Substitutions in a minibinder against the molybdenum cofactor sulfurase MOSC domain

The target was the MOSC domain of Anopheles gambiae molybdenum cofactor sulfurase.

Target sequence: DWVSRALGVSGLRLLRQSGQEPRRQRQTDRALSLNNQAQLLLINRTSVRWLRDKVGDGDWDGADAPSLDALVDRFRGNLIVETVRPLEESDWRQVLIGPSQFTVDGPCTRCQMICIDQATGERTAEPLRTISREFGGRMRFGVYLSLAGDWADRELPLGATVSGVIEESE

Starting binder sequence: QLFDFDDFFKAYEEDKEDRDESLSDLAFFMKFFDEEEIKDAKEFYKKNKKKDPEFAKVMKKSLYLQ

Folding the sequences together gives this model.
Amino acid sequence: DWVSRALGVSGLRLLRQSGQEPRRQRQTDRALSLNNQAQLLLINRTSVRWLRDKVGDGDWDGADAPSLDALVDRFRGNLIVETVRPLEESDWRQVLIGPSQFTVDGPCTRCQMICIDQATGERTAEPLRTISREFGGRMRFGVYLSLAGDWADRELPLGATVSGVIEESE
Amino acid sequence: QLFDFDDFFKAYEEDKEDRDESLSDLAFFMKFFDEEEIKDAKEFYKKNKKKDPEFAKVMKKSLYLQ
């Protein structure tokens, strides 16, 4: 079974990426975006762990390797999930989150910002160098989702079941 | 896998609003290229330097700062 799950607390809180009182009033900023044109960025924690392991503890250009959660935070995902195996999200064409259905729009192109330690400002080649080498010379990690269909629920409940769909007839 | 210059340049051409950011990323990426990646970059530069002067300038600078 390819069922993926959301990290309960992380998933909902990552949808609040901006603003000071964002989630009482500014949750609607993300929700308003979700109504018609918003994308969510899905980051698979299992894939980040795999990536961290590929780089290795000692290969951060003299800096300490970030913790898994610190590295996940660098990718700035709106939705954080965990899967049984790394990179399952790369094959998904749709994602189901509770009653809501999302279409996978494609991979997220990453920039040098993910190579900057958020606490210290230190810059390293990783994780971009490893991403490039593992993914065909392209700096892509994470997938964008758009709300599909006529489902009108604009909130993603904490702890909702997340399921990936690999093949979907249009 | 070598850096995919064709893919990067195509995206760069299509999104002119973010040119400075893309050029900064290019320079950043090239700082970490190994010898094989540098050789490939030189080939791309030679074939494509007339397509976009600013892109070519950044590549040239990056190749000779190594």

Nothing was measured in the laboratory, and every structure and effect described is a computed prediction.

1. The first variant was S24→Q + F29→L + F32→Y, all in the binder's second helix. S24 had hydrogen-bonded to target Q112, F29 had rested against target L128 and M139, and F32 against target T124 and A125. One would expect this variant to bind more tightly than the start, and it became the running best. Q24 made no lasting contact, while L29 met target L128 and R129. Y32 additionally reached target D61 and hydrogen-bonded to the target R123 backbone, so its hydroxyl may have contributed.

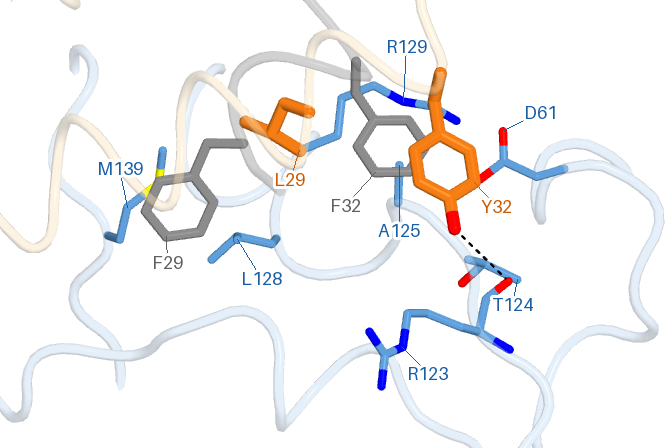
F32→Y and F29→L near target D61, R123 and L128, with old side chains gray, new ones orange and target residues blue. Only one of the repeated predictions is pictured each time, with dashes for its possible hydrogen bonds; the description keeps to bonds found in a majority of the models.

2. In D7→S + D15→E + Y32→I, the outgoing D7 had touched target G136, D15 had formed salt bridges with target R138 and R140, and Y32 had contacted target D61 and R123–A125. The predicted direction of binding was upward, and all three substitutions were carried forward. The new residues kept the same partners, although I32 lacked the hydrogen bond. E15 also lay against target R138, and binder F3 gained target R129 and M139, suggesting a benefit from added packing.

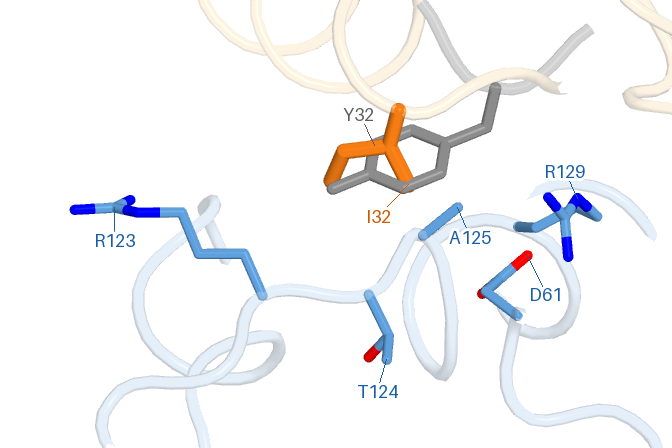
Y32→I beside target D61, R123, T124 and A125.

3. S7→A + E21→I + F33→H replaced a serine adjoining target G136 and residues that only grazed target T109 and R129, respectively. With these in place, predicted binding was far weaker than for the running best. The binder could not be placed reliably, so no contacts explained the loss.

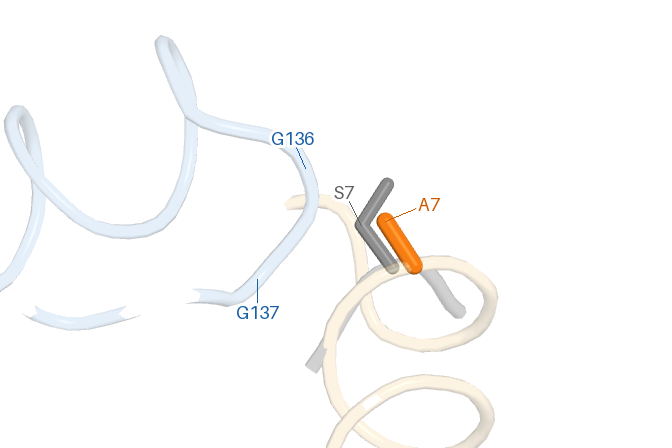
S7→A beside target G136 and G137.

4. Before D25→I + F28→Q + E37→D, D25 had touched target M139, F28 had covered target Q112 and C115, and E37 had paired with target R129 near the like-charged target D61. Under these substitutions, computed affinity held about steady, and the running best was retained. I25 added target C111, Q28 lost target C115, and D37 kept the salt bridge without the close like charge. Gains and losses may have cancelled.

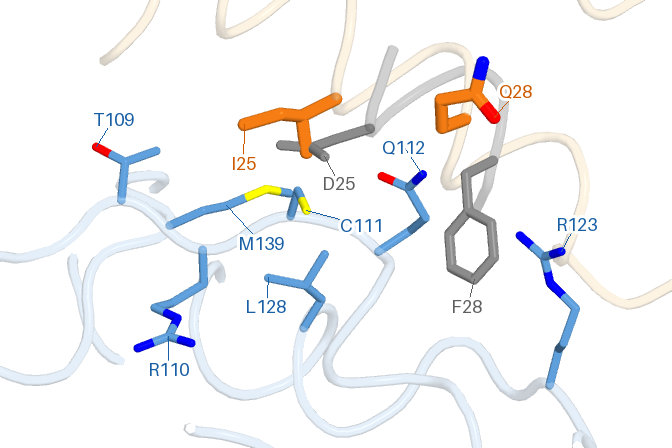
D25→I and F28→Q near target C111, Q112 and M139.

5. E17→G + F28→Y + E54→A altered the ring lying on target Q112 and C115 and two glutamates without stable target contacts. This likely made the binder neither tighter nor looser, and it was not adopted. Y28 added target R123 and T124, hydrogen-bonding to the latter's backbone. Salt bridges from binder E15 to target R138 and binder D18 to target R140 disappeared, perhaps offsetting that gain.

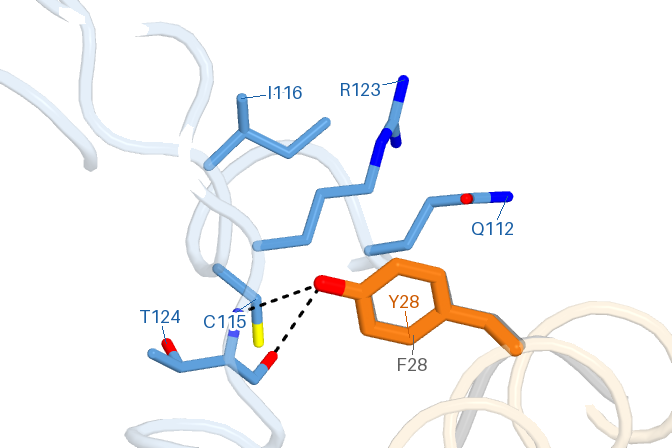
F28→Y among target Q112, C115, R123 and T124.

6. S7→H + E15→Q + F28→E changed the residues facing target G136, target R138 and R140, and target Q112 and C115, respectively. One would expect this variant to bind far more weakly than the running best. No dependable bound arrangement emerged. Removing a charge beside the arginines and replacing a packed ring with a carboxylate were plausible but unseparated causes.

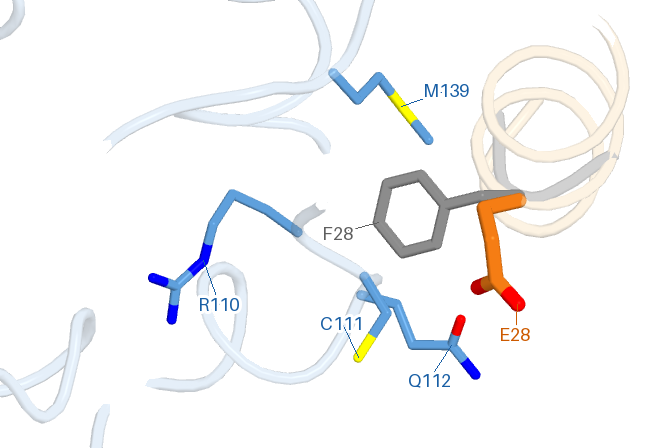
F28→E near target C111, Q112 and M139, with the previous binder superposed on the new pose.

7. In S7→D + F8→Y + E15→D, the outgoing S7 had touched target G136, F8 target M139, and E15 target R138 and R140. The predicted direction of binding was sharply downward. D7 still met target G136, Y8 added target G137, and D15 kept both salt bridges. However, binder F3 lost target R129 and M139, and binder L2 lost its backbone hydrogen bond to target R133, so a disturbed N-terminal segment may have contributed.

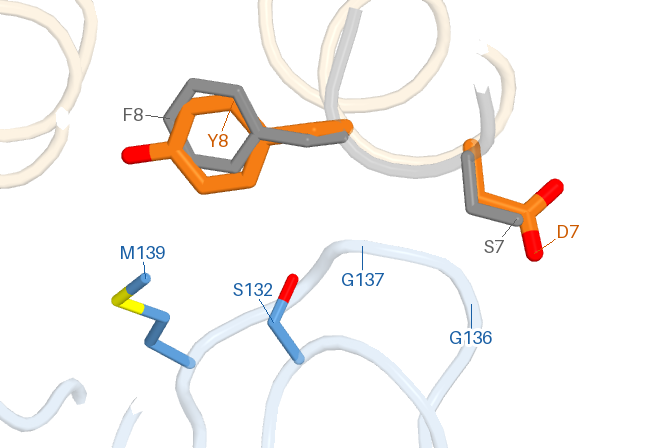
F8→Y and S7→D near target G136, G137 and M139.

8. E15→D + F28→Q + E37→D shortened the acid paired with target R138 and R140, replaced the ring on target Q112 and C115, and shortened the acid paired with target R129. With these in place, modelled binding was far weaker than for the running best. The binder's position was too uncertain to interpret. Two of the substitutions had been tolerated in variant 4, which suggested that their companions mattered.

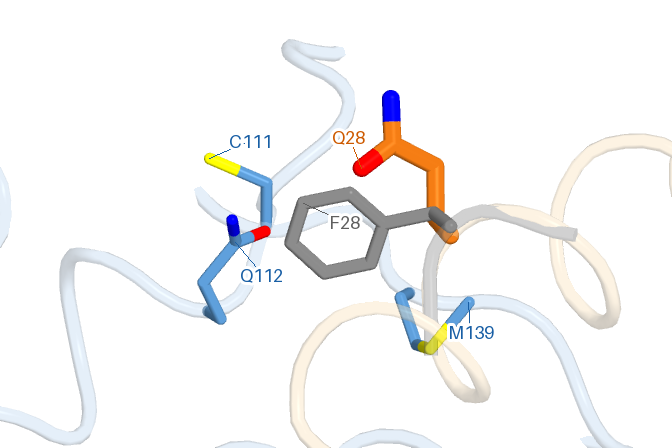
F28→Q near target C111, Q112 and M139, with the previous binder superposed on the new pose.

9. Before F3→W + F28→L + I32→Y, F3 had contacted target R129 and M139, F28 target Q112 and C115, and I32 target D61 and R123–A125. Under these substitutions, predicted affinity fell steeply, and no trustworthy complex was obtained. Y32 had been accommodated in variant 1, so suspicion fell on the other substitutions or the combination.

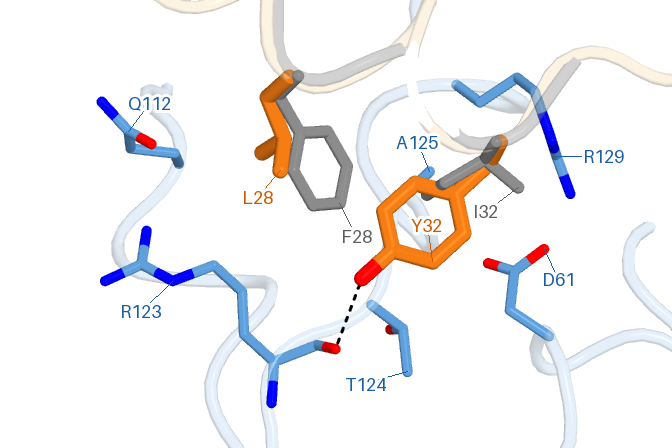
I32→Y and F28→L near target Q112, R123 and A125, with the previous binder superposed on the new pose.

10. In A11→Y + E21→S + D25→W, the outgoing A11 had sat against target G137 and R138, E21 had brushed target T109, and D25 had touched target M139. The result was likely a far looser binder than the running best. Y11 hydrogen-bonded to target R140, and W25 spread across target R110–Q112, I114, C115, L128 and M139. Binder E14 and E15 both lost their salt bridges to target R138, possibly because the added bulk shifted the binder.

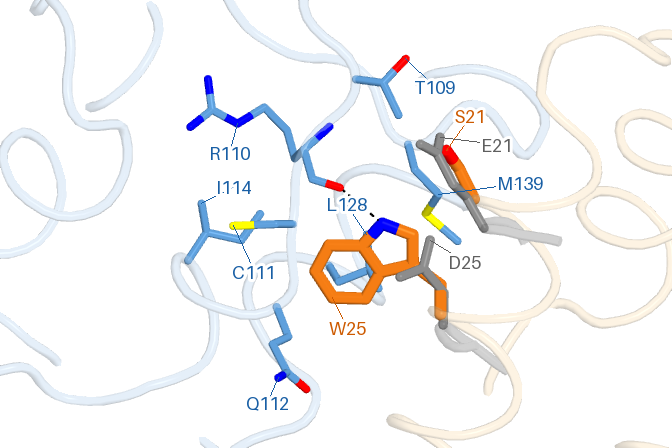
D25→W and E21→S near target T109, R110, L128 and M139.

11. F8→Y + F28→Y + I32→F changed the residues lying on target M139, target Q112 and C115, and target D61 and R123–A125, respectively. One would expect this variant to bind more weakly than the running best. Y8 kept target M139, Y28 hydrogen-bonded to the target T124 backbone, and F32 kept target R123–A125. Binder L2 and F3 lost the same contacts as in variant 7, tentatively implicating the shared F8→Y.

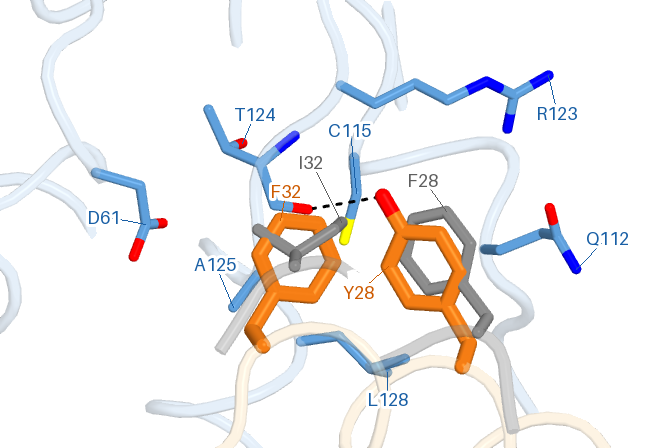
F28→Y and I32→F among target Q112, C115, R123 and T124.

12. Before E15→D + D25→N + I32→F, E15 had paired with target R138 and R140, D25 had touched target M139, and I32 had met target D61 and R123–A125. The predicted direction of binding was slightly upward, and this variant became the running best. D15 kept both salt bridges, and F32 covered target R123–A125. N25 added target L128 and a hydrogen bond to the target R110 backbone, while binder D18 and E21 engaged target T109. A neutral amide may have suited the partly nonpolar site better than a carboxylate, although D25→N was never tested alone.

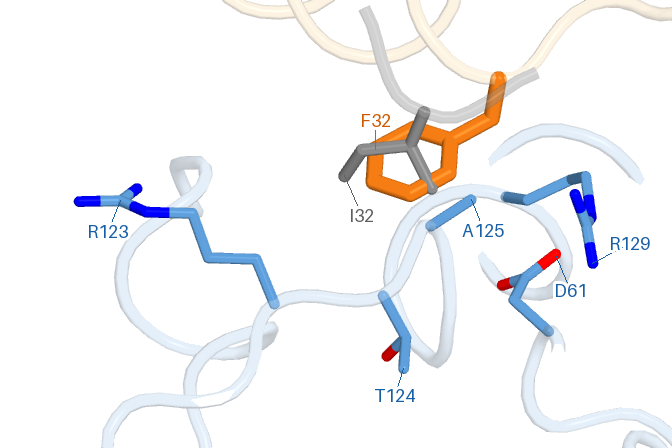
I32→F beside target R123, T124 and A125.

13. In S7→A + D18→N + S62→E, the outgoing S7 had touched target G136, D18 had bonded to target T109 and R140, and S62 had lacked a stable target partner. With these in place, predicted binding was about the same as for the running best, which was retained. A7 stayed against target G136, and N18 touched target T109 without the hydrogen bond or salt bridge. Those bonds may have been dispensable, or offset by new packing from binder F8 and F28.

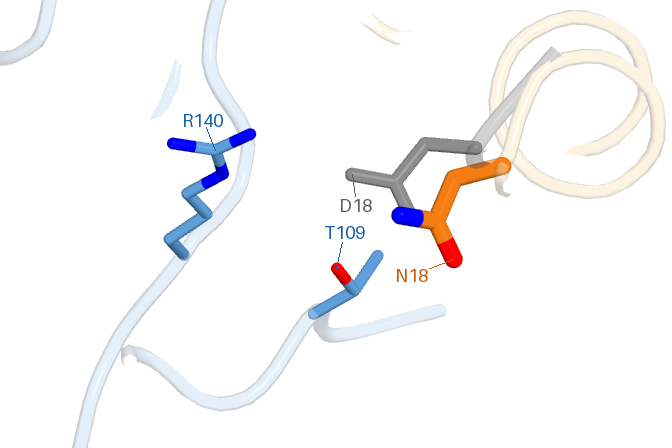
D18→N beside target T109 and R140.

14. Before E21→K + F28→M + F32→Q, E21 had contacted target T109 and C111, F28 target Q112 and C115, and F32 target R123–A125. Under these substitutions, computed affinity went down. K21 added a hydrogen bond to the target T109 backbone, M28 exchanged target C115 for R123, and Q32 retained only target A125. Binder L29 also lost target L128, so thinner packing along the second helix was a plausible cause.

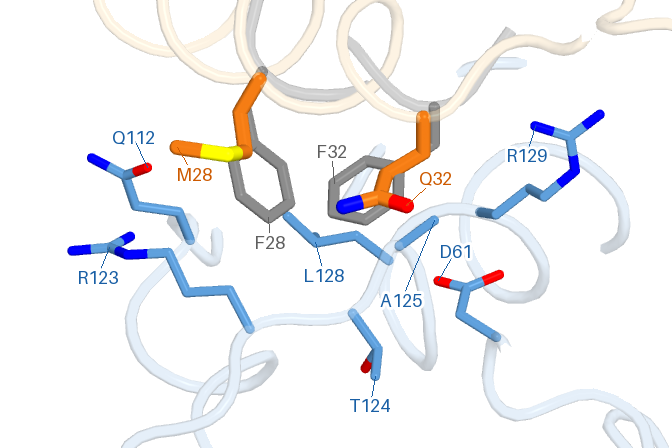
F32→Q and F28→M near target Q112, R123, A125 and L128.

The best design overall was variant 12, predicted to bind far better than the start. It carried D7→S + S24→Q + D25→N + F29→L, with positions 15 and 32 back at their starting residues.

Final binder sequence: QLFDFDSFFKAYEEDKEDRDESLQNLAFLMKFFDEEEIKDAKEFYKKNKKKDPEFAKVMKKSLYLQ

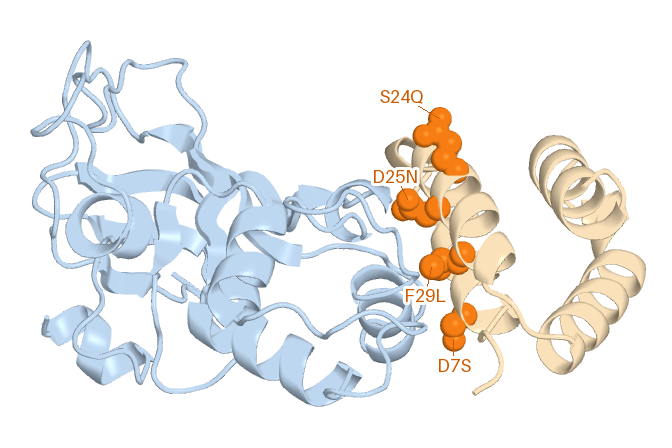
The final complex, with the target pale blue, the binder pale orange and side chains differing from the start as orange spheres.

Because substitutions always came in groups, preferences at single positions remained inferences. The predictions favored nonpolar packing from binder F3 and F8 on target M139, F28 on target Q112 and C115, L29 around target L128, and phenylalanine or isoleucine at position 32 on target R123–A125. They also favored acids at binder positions 14 and 15, facing target R138 and, for position 15, R140, while the acid at 18 appeared less important. The preferred designs had small residues at binder positions 7 and 11 against target G136–R138, and the best had an amide at 25 reaching the target R110 backbone.

The predictions disfavored combinations that put tyrosine at binder position 8, added bulk at 11 and 25, neutralized position 15, replaced E21, or placed a charge at 28 or glutamine at 32. Additional contacts did not reliably improve predicted binding when existing salt bridges or packing were lost.